User: The target is the toxin RelG from Actinomycetes: MTWDVRFSDAALRGLDRLPVRIAQAVIEFITRTLPENPLRMSKPLQRDFEGLRSARRGDYRVFFSLNEEAGTLLVVRIAHRRDAYRPPAPTA
The starting minibinder is: MYDERIVQEALRLVETDEAFRTAWERGGAVDLFIVMTAYYRLRGVSSRTIYDYFLEVIRRLRAAAAQ

Predicted complex (target, then binder):
Amino acid sequence: MTWDVRFSDAALRGLDRLPVRIAQAVIEFITRTLPENPLRMSKPLQRDFEGLRSARRGDYRVFFSLNEEAGTLLVVRIAHRRDAYRPPAPTA
Amino acid sequence: MYDERIVQEALRLVETDEAFRTAWERGGAVDLFIVMTAYYRLRGVSSRTIYDYFLEVIRRLRAAAAQ
């Protein structure tokens, strides 16, 4: 199955907080590597974040959801490992 | 707001700049997004804006290739 990758506003704001070289590497991971086998490369989140998955790229975590019917991979949040387990800031 | 000049600049760079051309021709949308991110981040453009313009640029490149 080929996944259509999409980025949420929160994910794009997360990229702005990263140095450019890191943002490029994270984008490459999200768009080239992760879609090859997102289930193998990630772990499901539990409880308040049920339905989301987390993948690791170096010091960074990528939080995303899969819609198998639509074939989409939606990136919900990108965070440094140190900050990854804090609740997401409210989005408007 | 939608700035057509940025889209036209990116489209021109795909034709004229080695990094943009190589990215699109060899790596497609993924590599183009990566190159646009580096180029426009250095020029102060947010990732949201880069992403929006990237989506329009690839739409136009794909439409042109289909003709």

Model: All structures and binding effects here are computed predictions, not measurements.

User: The binder's Ala38, in helix 3, rests against the target's Gln24. Does Ala38His weaken or strengthen the association?

Model: It is predicted to weaken it greatly, so the starting design remains the incumbent. No reliable bound arrangement emerges, but the histidine ring may be too large for this spot.

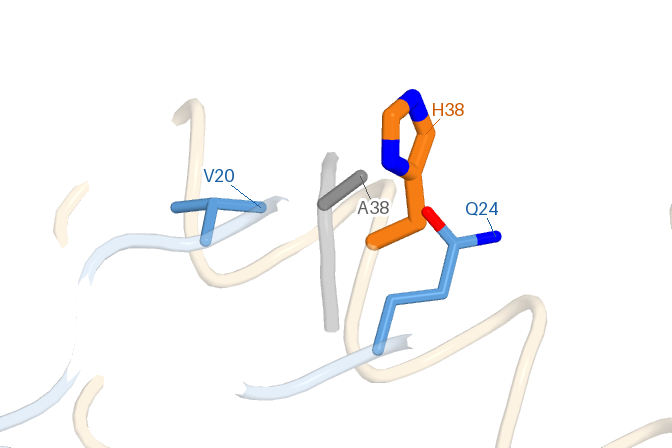
Ala38His beside target Val20 and Gln24, with the old side chain gray, the new one orange and target residues blue. Here and below, any dashes link polar atoms that lie close in one sampled model; the discussion ignores those that don't recur across predictions.

User: In binder helix 4, Arg48 forms a salt bridge with target Asp9 and touches Leu12. Does Arg48His make this a weaker binder?

Model: Yes, far weaker in the prediction, and its placement is uncertain. Histidine is shorter and mostly uncharged, so it probably cannot replace the salt bridge.

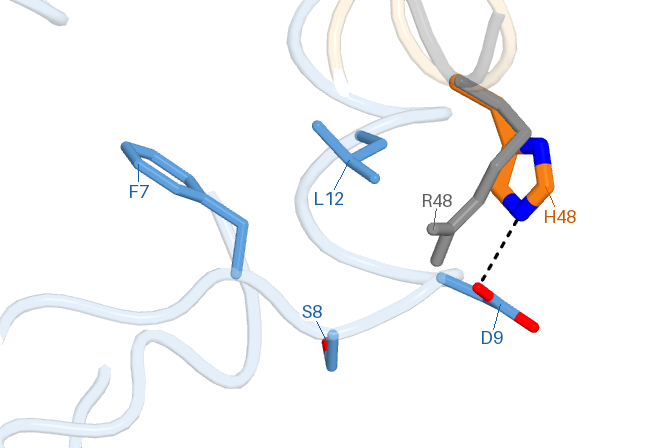
Arg48His with target Phe7, Ser8, Asp9 and Leu12.

User: Arg41, in binder helix 3, hydrogen-bonds to the target backbone at Leu15 and Leu18 and leans on Val20. Arg41Gln: good idea or bad idea for binding?

Model: Neither, really. Predicted binding holds about steady, and the incumbent stays. However, the binder sits differently, with Gln41 touching target Arg6 and making backbone hydrogen bonds with Arg6 and Phe7. These contacts may offset the lost ones, so the tie does not show that glutamine can do arginine's job.

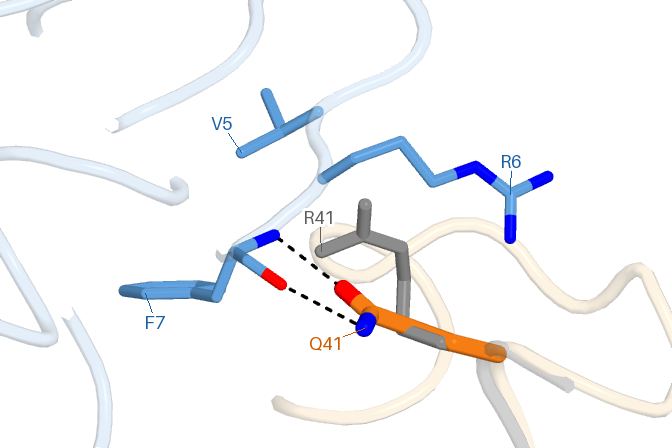
Arg41Gln with target Val5, Arg6 and Phe7, the old binder overlaid on the new pose.

User: Asp31, in binder helix 3, makes a salt bridge with target Arg32. Does the design bind better with Asp31Asn?

Model: No, it is expected to bind worse, and no clear pose emerges. Asparagine is similar in size but neutral, which suggests that the negative charge matters.

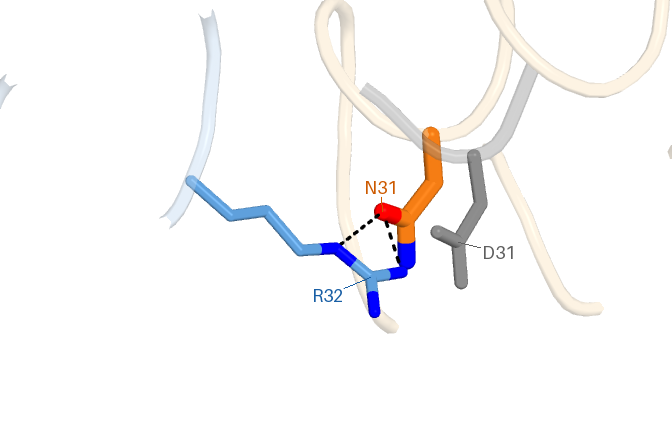
Asp31Asn with target Arg32.

User: Back to the binder's Arg41 and its hydrogen bonds to the target backbone. Does Arg41Ser weaken or strengthen the association?

Model: It sharply weakens the modelled association, leaving the docking unresolved. Serine is probably too short either to reach arginine's partners or to support the alternative arrangement seen with glutamine.

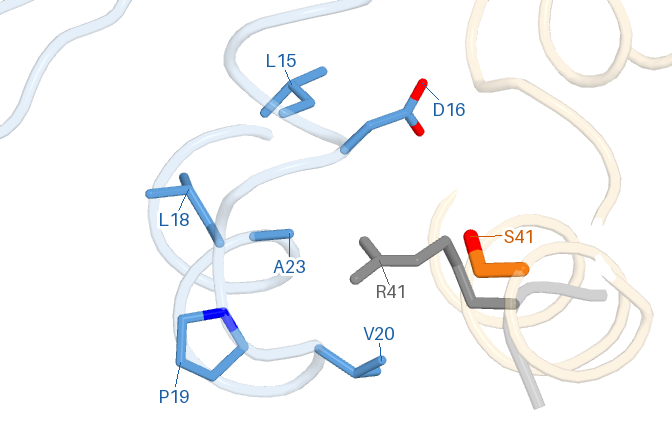
Arg41Ser with target Leu15, Asp16, Leu18, Pro19, Val20 and Ala23.

User: Ser47, in binder helix 4, touches target Leu12 and hydrogen-bonds to Asp16 through both backbone and side chain. Does Ser47Phe make the binder weaker?

Model: Yes, it is predicted to be weaker. There is no dependable structure to inspect, but phenylalanine removes the hydroxyl and may crowd a close approach to the target.

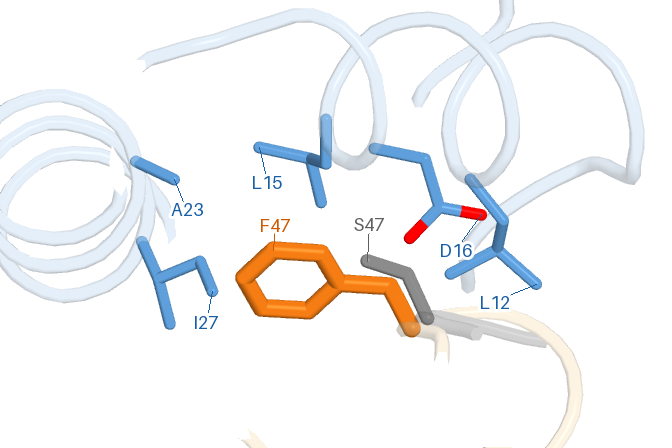
Ser47Phe with target Leu12, Leu15, Asp16, Ala23 and Ile27.

User: Ala38Gln replaces the binder's methyl group against target Gln24. Good idea or bad idea?

Model: Bad idea by the prediction; binding drops steeply. The binder cannot be placed with confidence. Although flexible, glutamine may, like histidine, extend too far for the available space.

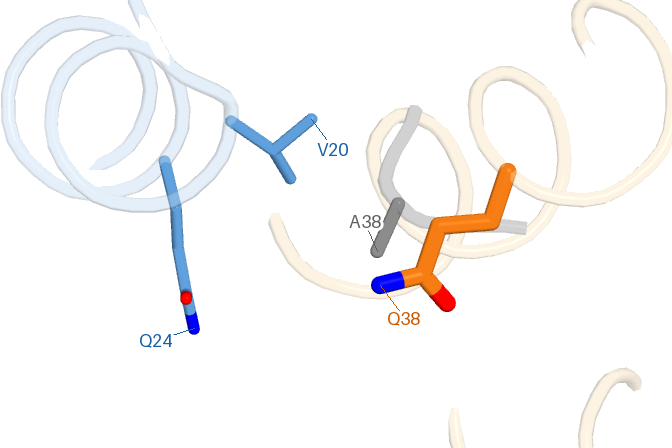
Ala38Gln with target Val20 and Gln24.

User: Tyr51, in binder helix 4, lies against target Phe7 and Leu12 and hydrogen-bonds to the Phe7 backbone. Is binding better with Tyr51Ile?

Model: No, computed binding is much worse, with no trustworthy pose. Isoleucine is hydrophobic but lacks both the ring and the hydroxyl. Either loss could matter, and this round cannot separate them.

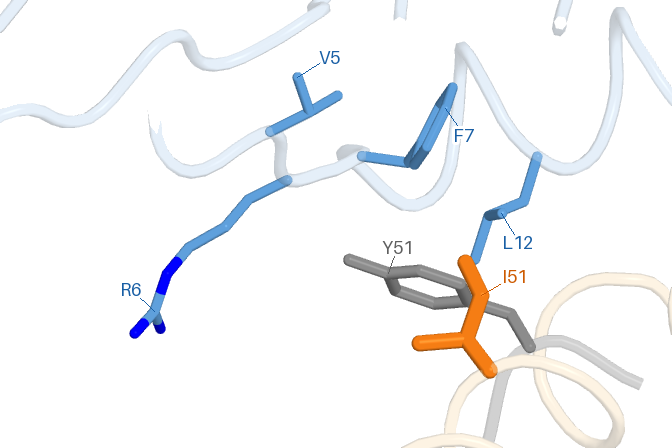
Tyr51Ile with target Val5, Arg6, Phe7 and Leu12.

User: Asp31Pro replaces the binder's salt-bridge partner for target Arg32. Does that weaken or strengthen the association?

Model: It weakens the predicted association, so the starting design is still the incumbent. The bound geometry is unclear. Proline may strain the helix, but the lost charge could be explanation enough, as with asparagine.

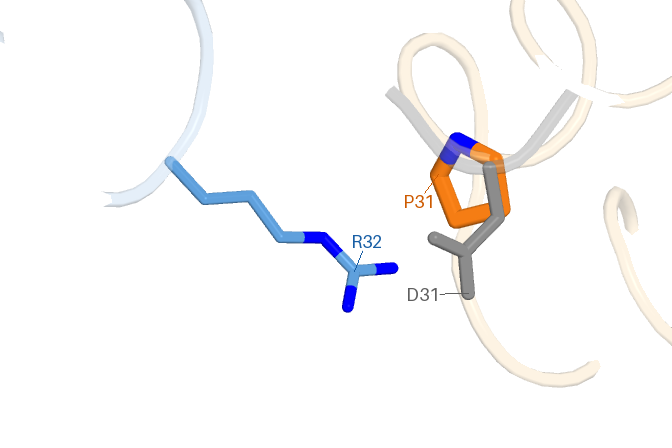
Asp31Pro with target Arg32.

User: Val30, in binder helix 3, sits against target Thr31 and Arg32. Does Val30Tyr make this a weaker binder?

Model: No, it is predicted to be a far stronger one, and it becomes the incumbent. Tyr30 keeps the contact with target Thr31, touches Val5, and hydrogen-bonds to Asp4 and the Val5 backbone. The longer side chain seems to add an anchor by bringing a hydroxyl to the target's strand.

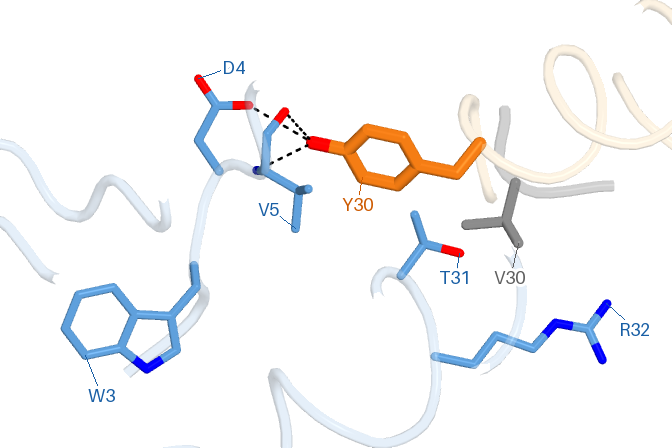
Val30Tyr with target Trp3, Asp4, Val5, Thr31 and Arg32.

User: In that incumbent, Ile34 on helix 3 contacts target Gln24, Ile27 and Glu28. Is Ile34Tyr a good or bad idea for binding?

Model: Bad idea; modelled binding drops, and the swap is not kept. Tyr34 still touches target Gln24 and Glu28 and makes a backbone hydrogen bond with Gln24, but loses Ile27. Elsewhere, binder Phe33 gains contact with target Leu15, while binder Ser47 loses target Leu12. The larger ring probably fits the target helix less well and shifts the surrounding packing.

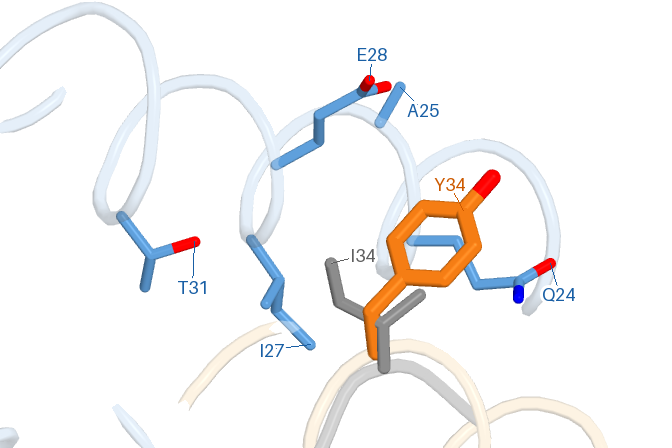
Ile34Tyr with target Gln24, Ala25, Ile27, Glu28 and Thr31.

User: The binder's Tyr30 hydrogen-bonds to target Asp4 and Val5 and rests on Val5 and Thr31. Does the design bind better with Tyr30Leu?

Model: No, it is predicted to bind far worse, so tyrosine stays. Leu30 still touches target Val5 and Thr31 but makes neither hydrogen bond. Together with valine's poorer showing, this suggests that hydrophobic contact alone falls short and that tyrosine's hydroxyl supplies much of its advantage.

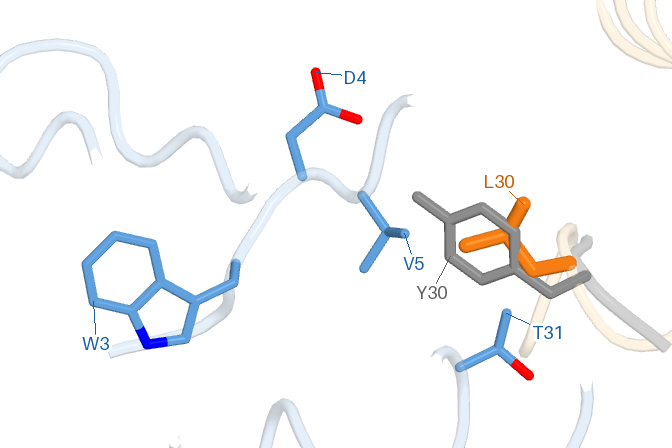
Tyr30Leu with target Trp3, Asp4, Val5 and Thr31.

User: The binder's Ala38 still touches target Gln24. Does Ala38Val weaken or strengthen the association?

Model: It strengthens the computed association, and Val38 joins Tyr30 in the incumbent. Valine contacts the same Gln24, so the gain may come from a snugger fit. Its compact, nonpolar branches could fill space without reaching as far as histidine or glutamine, though those swaps were made without Tyr30.

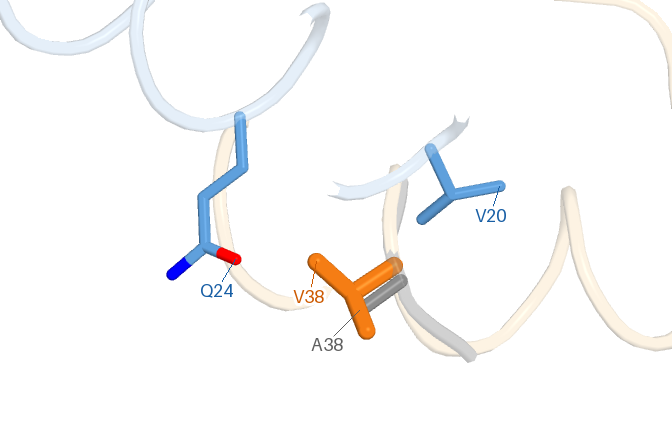
Ala38Val with target Val20 and Gln24.

User: The binder's Ser47 lies on target Leu12 and hydrogen-bonds to Asp16. Does Ser47Glu make the binder weaker?

Model: Yes, much weaker by prediction, so serine is retained. Glu47 touches target Leu15 and Asp16 and keeps the backbone hydrogen bond, but loses the side-chain bond and the Leu12 contact. The salt bridge from binder Arg48 to target Asp9 also disappears. Repulsion from Asp16 is a likely cause, and bulk may contribute, as with phenylalanine.

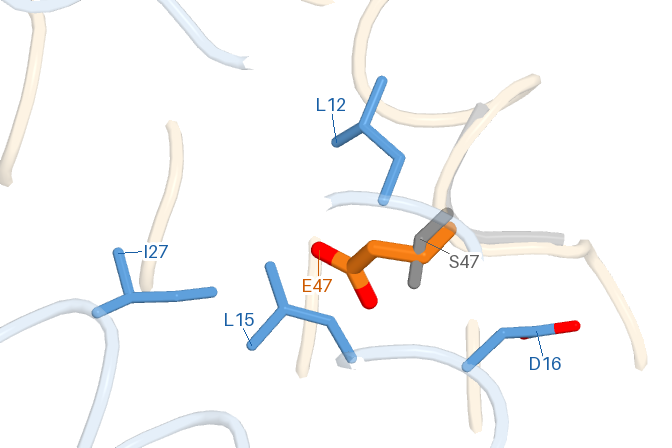
Ser47Glu with target Leu12, Leu15, Asp16 and Ile27.

User: What about Asp31Ala, where the binder pairs with target Arg32: good idea or bad idea?

Model: Bad idea; expected affinity falls, and the incumbent stands. Ala31 has no lasting contact with the target. Alanine suits helices yet loses out just as asparagine and proline do, which points to the missing salt bridge as the shared cause.

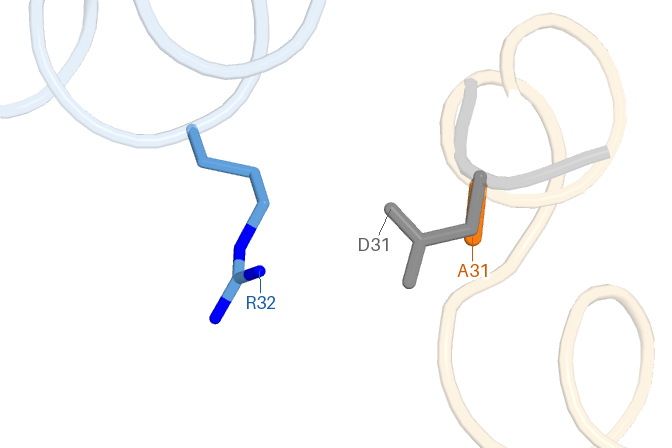
Asp31Ala with target Arg32.

User: Tyr53, in binder helix 4, makes no consistent contact with the target. Does the design bind better with Tyr53Ser?

Model: Yes, predicted binding is better, and the swap is carried forward. Ser53 does not steadily touch the target either, so the contacts do not explain the gain.

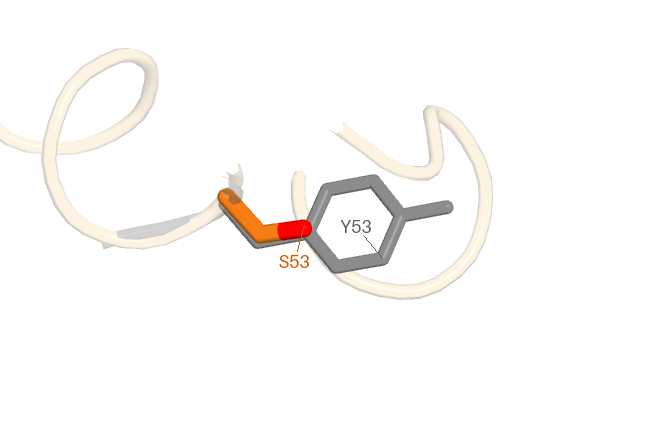
Tyr53Ser, with no target residue near enough to be drawn.

User: Which design ranks highest overall?

Model: The one combining Val30Tyr, Ala38Val and Tyr53Ser, which is predicted to bind far better than the start. Its sequence is: MYDERIVQEALRLVETDEAFRTAWERGGAYDLFIVMTVYYRLRGVSSRTIYDSFLEVIRRLRAAAAQ

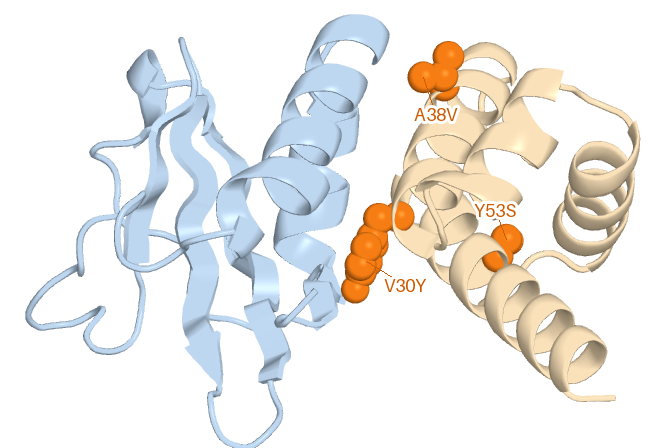
The whole final complex, with the target pale blue, the binder pale orange and side chains that differ from the start as orange spheres.

User: What does this target want from a binder?

Model: The predictions favor two helices that combine hydrophobic packing with well-placed polar anchors. On binder helix 3, they favor tyrosine at 30 to hydrogen-bond with target Asp4 and Val5, and a negative charge at 31 facing target Arg32. Branched nonpolar residues suit binder positions 34 and 38: in the final design, isoleucine meets target Ile27 and Glu28, and valine meets Val20 and Gln24. Binder Phe33 and Thr37 also cover target Ile27, although no round varies them. Arginine at 41 reaches the target backbone at Leu15 and Leu18, while glutamine matches it only in a different pose.

On binder helix 4, the predictions favor a small hydrogen-bonding serine at 47 beside target Asp16, arginine at 48 for target Asp9, and tyrosine at 51 against target Phe7 and Leu12. Serine outranks tyrosine at 53 for reasons that remain unclear.

They argue against purely aliphatic residues at binder positions 30 and 51, loss of charge at 31 or 48, a large ring at 34, longer polar side chains at 38, a very short one at 41, and bulk or negative charge at 47.